The binder covers a surface of a Streptomyces serine protease that is built mostly from loops. One loop presents a phenylalanine, another offers backbone groups for hydrogen bonding, and arginines and small hydrophobic side chains fill out the site.

Target sequence: MLSHEDALAEARAFLDRTLTDGQYTIVLQPELTKEHAVAWAVRFDSQEHLDTGDMTRAPFTRVVIVPKDGAEPPYFPPSHLSVAELNARLAGPAGSAGPAPVASGT

Starting design, a 78-residue minibinder: QSMFEELIKKLKIKSKKDFKLLKRVFNKKEYYFKLEEVIKKAKNGEIDKEEYILIIDQIKLSIYEDFQKEKKELKKNQ

Folding the sequences together gives this model.
């Protein structure tokens, strides 16, 4: 299963090959990245937005989902899926039982 | 309406047709209710700042994709 550091590396690679228009200087935000049962929600932003506060310079999507099972590629949350629906999927089969939070990558 | 102005600038809308189309899409009831709901949840403490940001991002993306879909349909029907 991918660790926090592994998820950041996967997210960087995915963003580099997916966001190729050169409009944004992508900055990962490890401190805002959230661990779910079956995936990492890796947060990112543009340096241009962070420097200026100008939302027109931020990407439309500022999170990438990195499954902990490395057999599945990272993806952007689909636009038709609410954040609540996404979070329910990321809780996995055991998510409704709510075990203790997974301590990742120590 | 600051989100609408943000979308106009972000999408570099220059024509009156595109301006009116984006305004019509932005004003659909489904987006209005989604925005009201997320604002209420944030004020009530039901979601934190980071979740609020992600929900707002998804609403903007949905509006953008809806705008592009409708723009494409208008060209097909001419």
């Amino acid at each position: 299963m991918l660790s926090h550091e592994d998820a950041l590396a996967e997210a960087r690679a995915f963003l580099d090959r997916t966001l190729t228009d050169g409009q944004y200087t992508i900055v990962l935000q490890p401190e805002l990245t959230k661990e779910h049962a079956v995936a990492w929600a890796v947060r990112f932003d543009s340096q241009e937005h962070l420097d200026t506060g100008d939302m027109t310079r931020a990407p439309f999507t500022r999170v990438v989902i990195v499954p902990k099972d490395g057999a599945e590629p990272p993806y952007f949350p689909p636009s038709h899926l609410s954040v609540a629906e996404l979070n329910a999927r990321l809780a996995g089969p055991a998510g409704s039982a709510g075990p203790a939070p997974v301590a990742s990558g120590t | 309406q600051s989100m609408f102005e943000e979308l106009i600038k972000k999408l570099k809308i220059k024509s009156k047709k595109d301006f009116k189309l984006l305004k019509r899409v932005f004003n659909k009831k489904e987006y209005y209710f989604k925005l009201e709901e997320v604002i209420k949840k944030a004020k009530n403490g039901e979601i934190d700042k980071e979740e609020y940001i992600l929900i707002i991002d998804q609403i903007k993306l949905s509006i953008y994709e809806d705008f592009q879909k409708e723009k494409k349909e208008l060209k097909k029907n001419q």

All structures and binding effects here are computed predictions, and none is measured.

The binder meets the target with helices 1 and 4. Helix 1 lies against target M55, T56 and F60. Helix 4 also reaches target F60, and runs past target R43 and R62 and the stretch from P78 to V83. Each candidate is a single edit to the current lead, which at first is the starting design.

## Candidate 1: K10->M

K10->M is likely a large setback. In helix 1, binder K10 rests against target T56 and F60 and hydrogen-bonds to the backbone of target A58. Methionine keeps the packing but has no donor for that bond, and binder L61 also loses touch with target F60. Packing alone seems insufficient here, and the lysine stays.

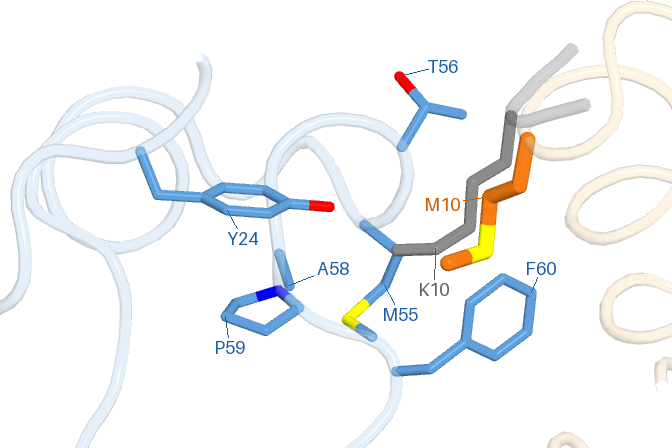
K10->M near target T56, A58 and F60, with the old side chain in gray, the new one in orange and target residues in blue. The close-ups each come from a single predicted structure, whose polar contacts are dashed; the text counts only contacts that most of the models share.

## Candidate 2: Y64->L

Predicted binding worsens with Y64->L. Binder Y64, in helix 4, lies against target F60, and leucine does too. Binder Q58 gains a hydrogen bond to the backbone of target L81 and binder E65 gains packing with target S79, but binder L11 and L61 lose contact with target F60. An aromatic ring may suit the phenylalanine better than a smaller, branched side chain. The edit is dropped.

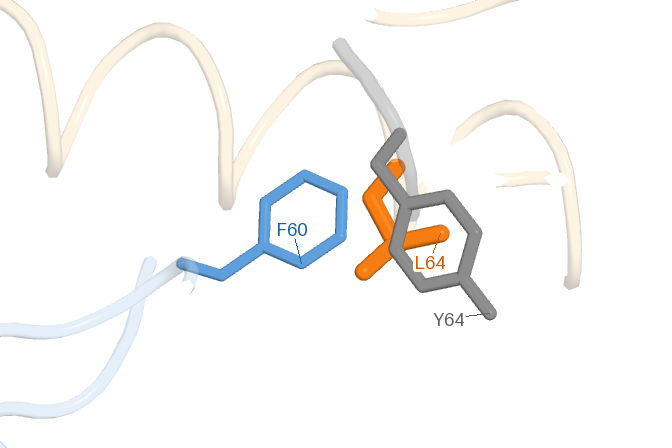
Y64->L beside target F60.

## Candidate 3: K10->S

Next to the current lead, the K10->S variant is predicted to bind far worse. The binder cannot be placed reliably on the target, so there are no new contacts to read. Serine is probably too short to cover target T56 and F60 while reaching the A58 backbone, as lysine does.

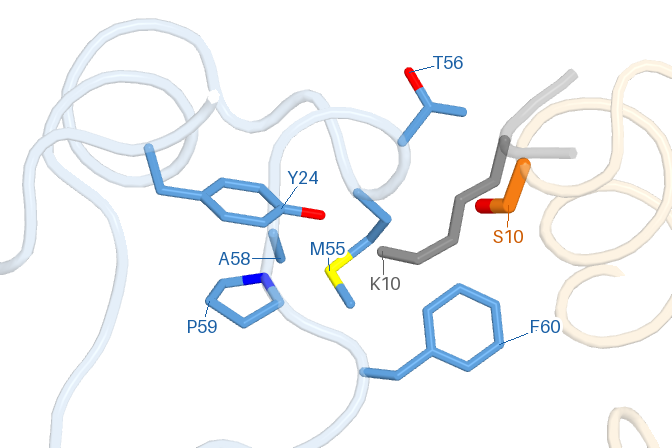
K10->S with target T56, A58 and F60.

## Candidate 4: K10->N

The modelled effect of K10->N on binding is strongly detrimental. This complex is also too uncertain to interpret. Asparagine can donate hydrogen bonds, but it lacks the reach and charge of lysine, which suggests that polarity alone does not satisfy this loop of the target.

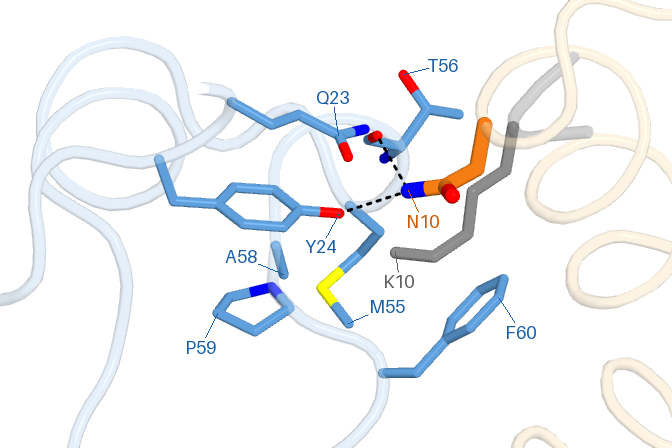
K10->N with target Y24, T56, A58 and F60.

## Candidate 5: L54->E

L54->E is likely a major setback. Binder L54, in helix 4, nestles against target strand residues R43 and V63. Glutamate gives up that packing for a salt bridge to target R43, while binder E50 loses its own bridge to the same arginine. The edit appears to relocate an ion pair at the cost of hydrophobic contact, and a new bond from binder Q58 to the target L81 backbone does not rescue it.

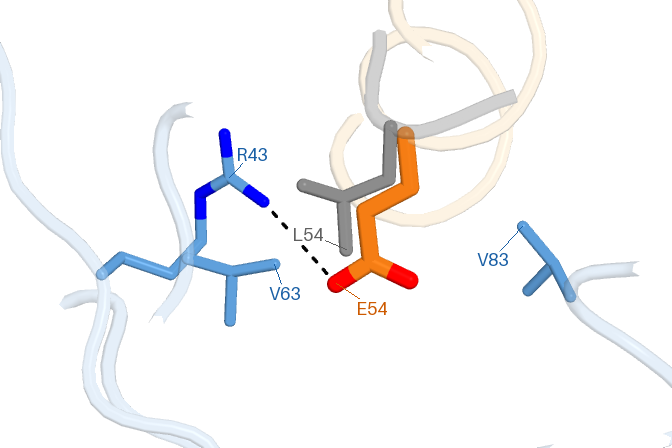
L54->E among target R43, V63 and V83.

## Candidate 6: E50->Q

Predicted binding improves with E50->Q. Binder E50, in helix 4, touches target L32 and forms a salt bridge with target R43. Glutamine keeps the packing and meets the arginine with a neutral hydrogen bond, while binder Q58 gains a bond to the target L81 backbone.

An amide generally costs less to strip of water than a carboxylate, which may explain the gain. The Q58 bond may help, though it also appears in candidates 2 and 5, which fare worse. This variant becomes the current lead.

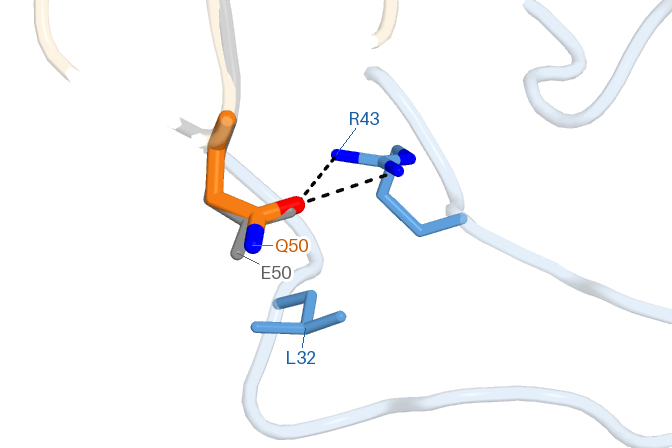
E50->Q beside target L32 and R43.

## Candidate 7: L7->W

Compared with the current lead, the L7->W variant is expected to bind much worse. Binder L7, in helix 1, contacts target F60. Tryptophan keeps that contact, but binder K60 and L61 lose theirs with the same ring. The bulky indole plausibly crowds helix 4 away from the phenylalanine, and the leucine stays.

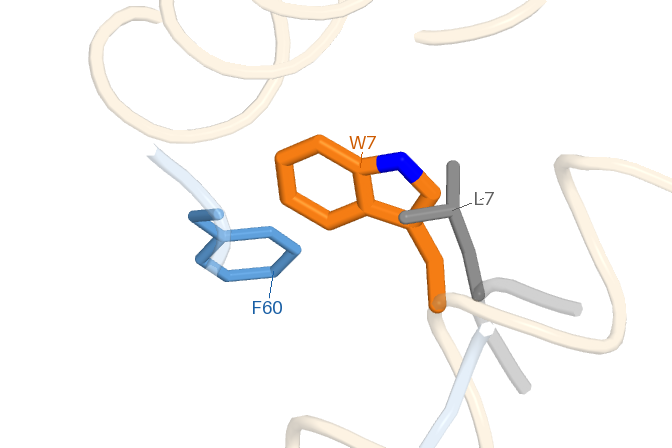
L7->W beside target F60.

## Candidate 8: D57->R

The computed effect of D57->R on binding is severely detrimental. Binder D57, in helix 4, forms a salt bridge with target R62. The arginine variant yields no dependable bound arrangement, so any explanation rests on chemistry: reversing the charge probably turns attraction into repulsion.

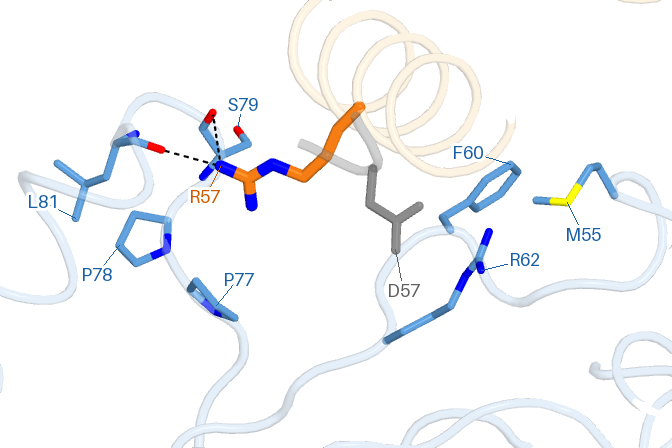
D57->R with target F60, R62 and P78.

## Candidate 9: K10->Y

K10->Y is likely a large step backward. Tyrosine reproduces the lysine's packing against target T56 and F60, and even its hydrogen bond to the target A58 backbone. Binder L11 loses contact with target F60, but that hardly explains so large a drop. The charge or flexibility of lysine may matter beyond the bond itself.

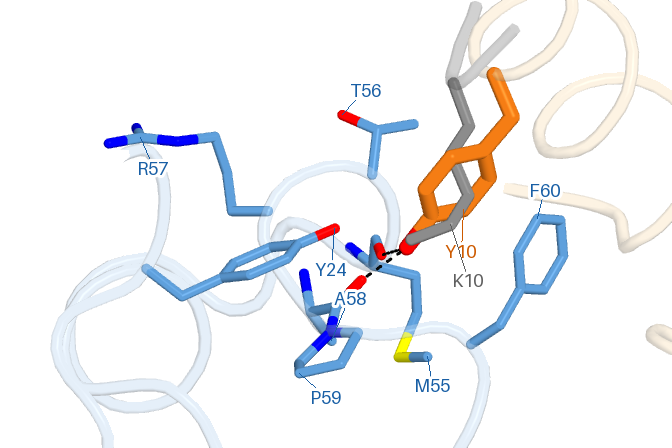
K10->Y with target T56, A58 and F60.

## Candidate 10: L54->I

Modelled binding worsens sharply with L54->I. Isoleucine keeps target V63 but trades target R43 for P77 and V83. Elsewhere, binder E6 now touches target T56, binder I53 touches target R62, and binder D48 pairs with target K34.

Against those gains, binder Q50 loses target L32 and R43, and binder S62 loses its bond to the target S79 backbone. Branching closer to the main chain may shift how helix 4 sits. The current lead keeps its leucine.

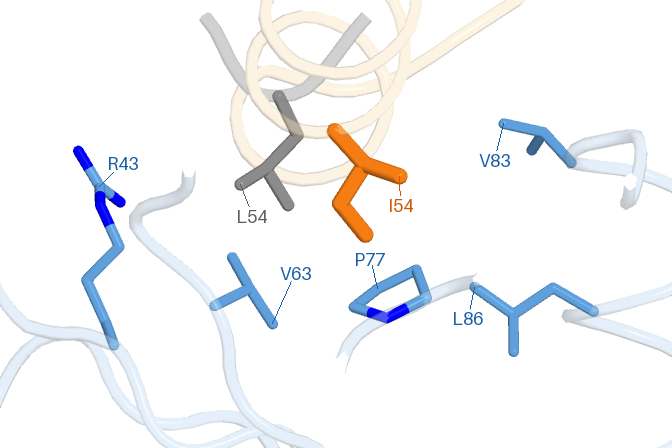
L54->I among target R43, V63, P77 and V83.

## Candidate 11: Y64->L

Against the current lead, which now carries Q50, the Y64->L variant is predicted to bind far worse. Leucine still touches target F60 and no other contact changes, so the contacts do not explain the loss. As in candidate 2, the broad ring of tyrosine may be the better partner for phenylalanine.

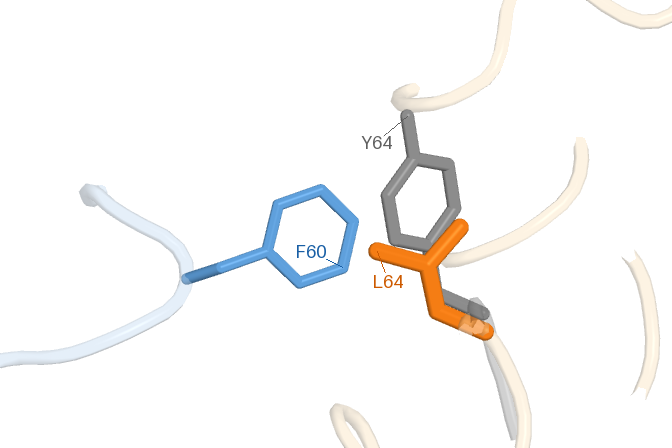
Y64->L next to target F60.

## Candidate 12: K10->M

With binder Q50 in place, the predicted effect of K10->M is again strongly detrimental. Methionine lies against target T56 and F60 without bonding to the A58 backbone. This time the neighboring contacts survive, which points toward the missing charged amine as the cause.

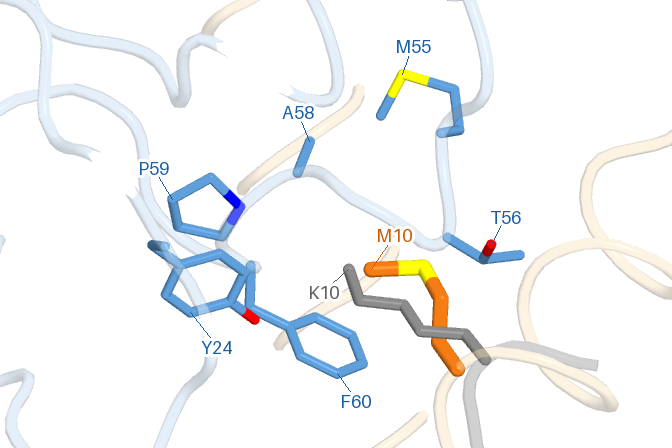
K10->M alongside target T56, A58 and F60.

## Candidate 13: L61->I

L61->I is likely a serious setback. Binder L61, in helix 4, spans target F60 and S79. Isoleucine keeps both and adds target T61, while binder K10 gains a bond to the target M55 backbone. These contacts do not account for the result. Isoleucine's different shape or lower helix propensity might be responsible.

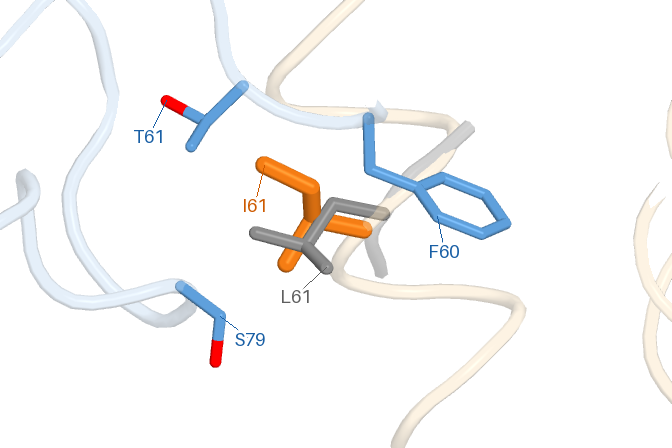
L61->I among target F60, T61 and S79.

## Candidate 14: K10->L

Computed binding falls steeply with K10->L. Leucine still meets target T56 and F60 but cannot bond to the A58 backbone, and binder L7 and L11 both lose target F60. A branched hydrophobe here seems to disturb the surrounding packing as well as removing the amine.

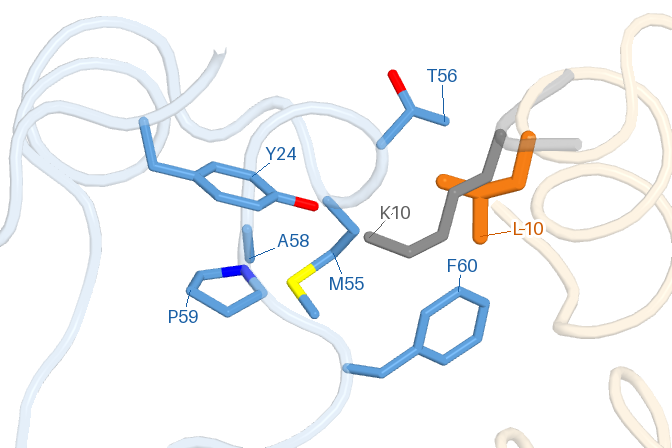
K10->L with target T56, A58 and F60.

## Candidate 15: Q58->H

Next to the current lead, the Q58->H variant is expected to bind about equally well. Binder Q58, in helix 4, hydrogen-bonds to the backbone of target L81. Histidine keeps that bond and also reaches the target S79 backbone, but binder S62 loses its own bond there. The gain and loss may cancel, and the current lead keeps glutamine.

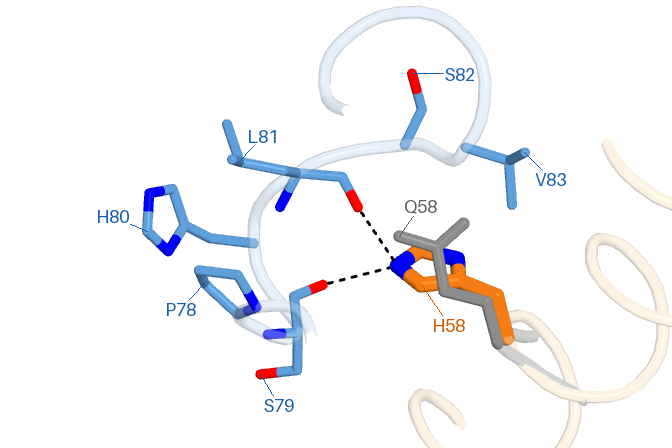
Q58->H along target P78, S79, H80 and L81.

## Candidate 16: D57->E

The modelled effect of D57->E on binding is highly unfavorable. Glutamate retains the salt bridge to target R62, adds packing and a backbone hydrogen bond with that residue, and also pairs with target R43. However, binder L54 moves from target R43 to V83, and binder L61 loses target F60. The extra methylene may win polar contacts at the expense of nearby packing, so length appears to matter here along with charge.

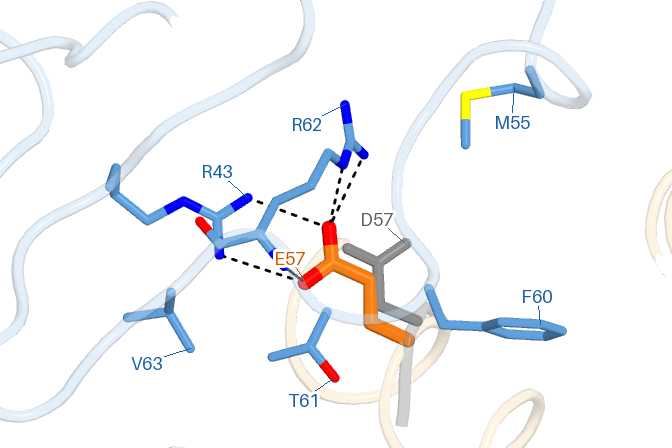
D57->E with target R43, F60 and R62.

## Candidate 17: I55->D

I55->D is likely an improvement. Binder I55, in helix 4, simply leans on target V83. Aspartate preserves that contact and adds a hydrogen bond to the valine's backbone, with no changes elsewhere. Target V83 sits where a loop gives way to a helix, and free backbone NH groups at such places often favor a carboxylate, a plausible source of the gain. The edit joins E50->Q in the current lead.

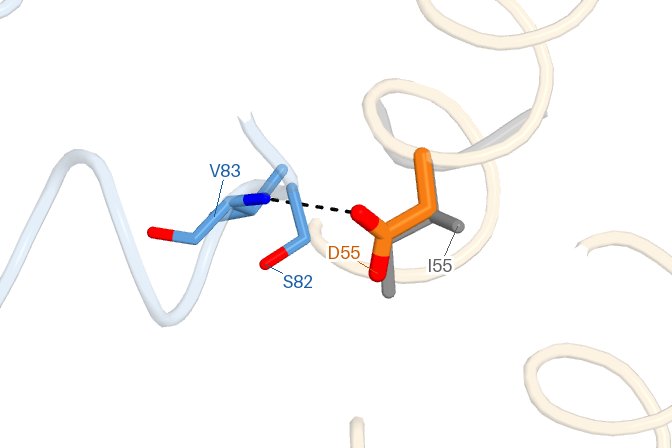
I55->D beside target S82 and V83.

## Candidate 18: K10->L

Predicted binding worsens greatly with K10->L, now made alongside binder Q50 and D55. Leucine retains only target T56, giving up the lysine's contact with target F60 and its bond to the A58 backbone. Binder L11 and K60 also come away from target F60. The gain at binder position 55 does not appear to make the lysine dispensable, and the edit is dropped.

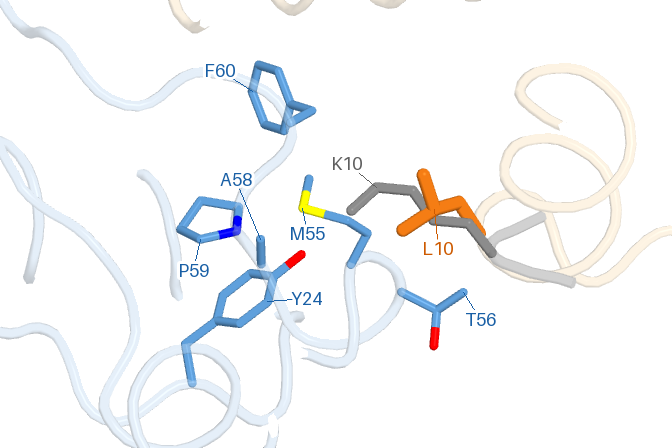
K10->L near target T56, A58 and F60.

## The final design

The best design carries E50->Q/I55->D. It is predicted to bind far better than the starting design, and its interface is modelled with confidence.

Final sequence: QSMFEELIKKLKIKSKKDFKLLKRVFNKKEYYFKLEEVIKKAKNGEIDKQEYILDIDQIKLSIYEDFQKEKKELKKNQ

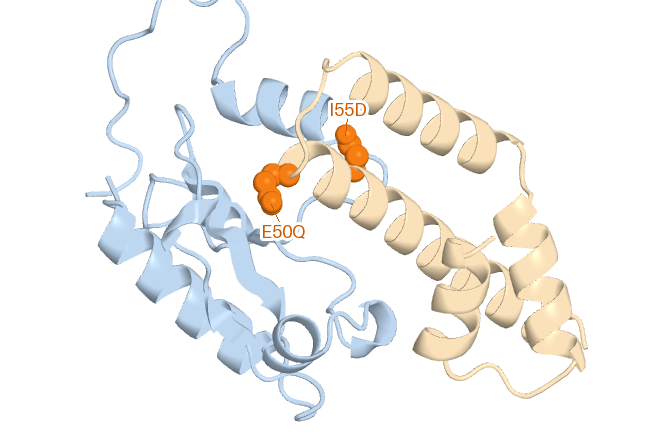
The whole final complex, with the target in pale blue, the binder in pale orange and the side chains changed by E50->Q/I55->D as orange spheres.

## What the predictions favor

The predictions favor a close fit around target F60, supplied by binder L7, K10, L11, K60, L61 and Y64. Position 7 prefers leucine to bulky tryptophan, position 61 prefers leucine to isoleucine, and position 64 prefers aromatic tyrosine to leucine. Position 10 calls for lysine, with a long chain for packing and a charged tip that reaches the target A58 backbone. Every replacement tried there, whether short and polar, hydrophobic or aromatic, fares far worse.

Near the target's arginines, the favored binder has aspartate at 57 to pair with target R62, leucine at 54 against target R43 and V63, and neutral glutamine at 50 to hydrogen-bond with target R43. The target backbone from P78 to V83 suits polar partners: aspartate at binder position 55, and glutamine or histidine at 58.

The changes to avoid are removing the binder's lysine at 10, reshaping its side chains around target F60, reversing or lengthening the acid at binder position 57, and putting glutamate or isoleucine at binder position 54. Conservative swaps and added contacts are no guarantee of better predicted binding. Both favorable edits form a hydrogen bond while leaving the existing packing in place.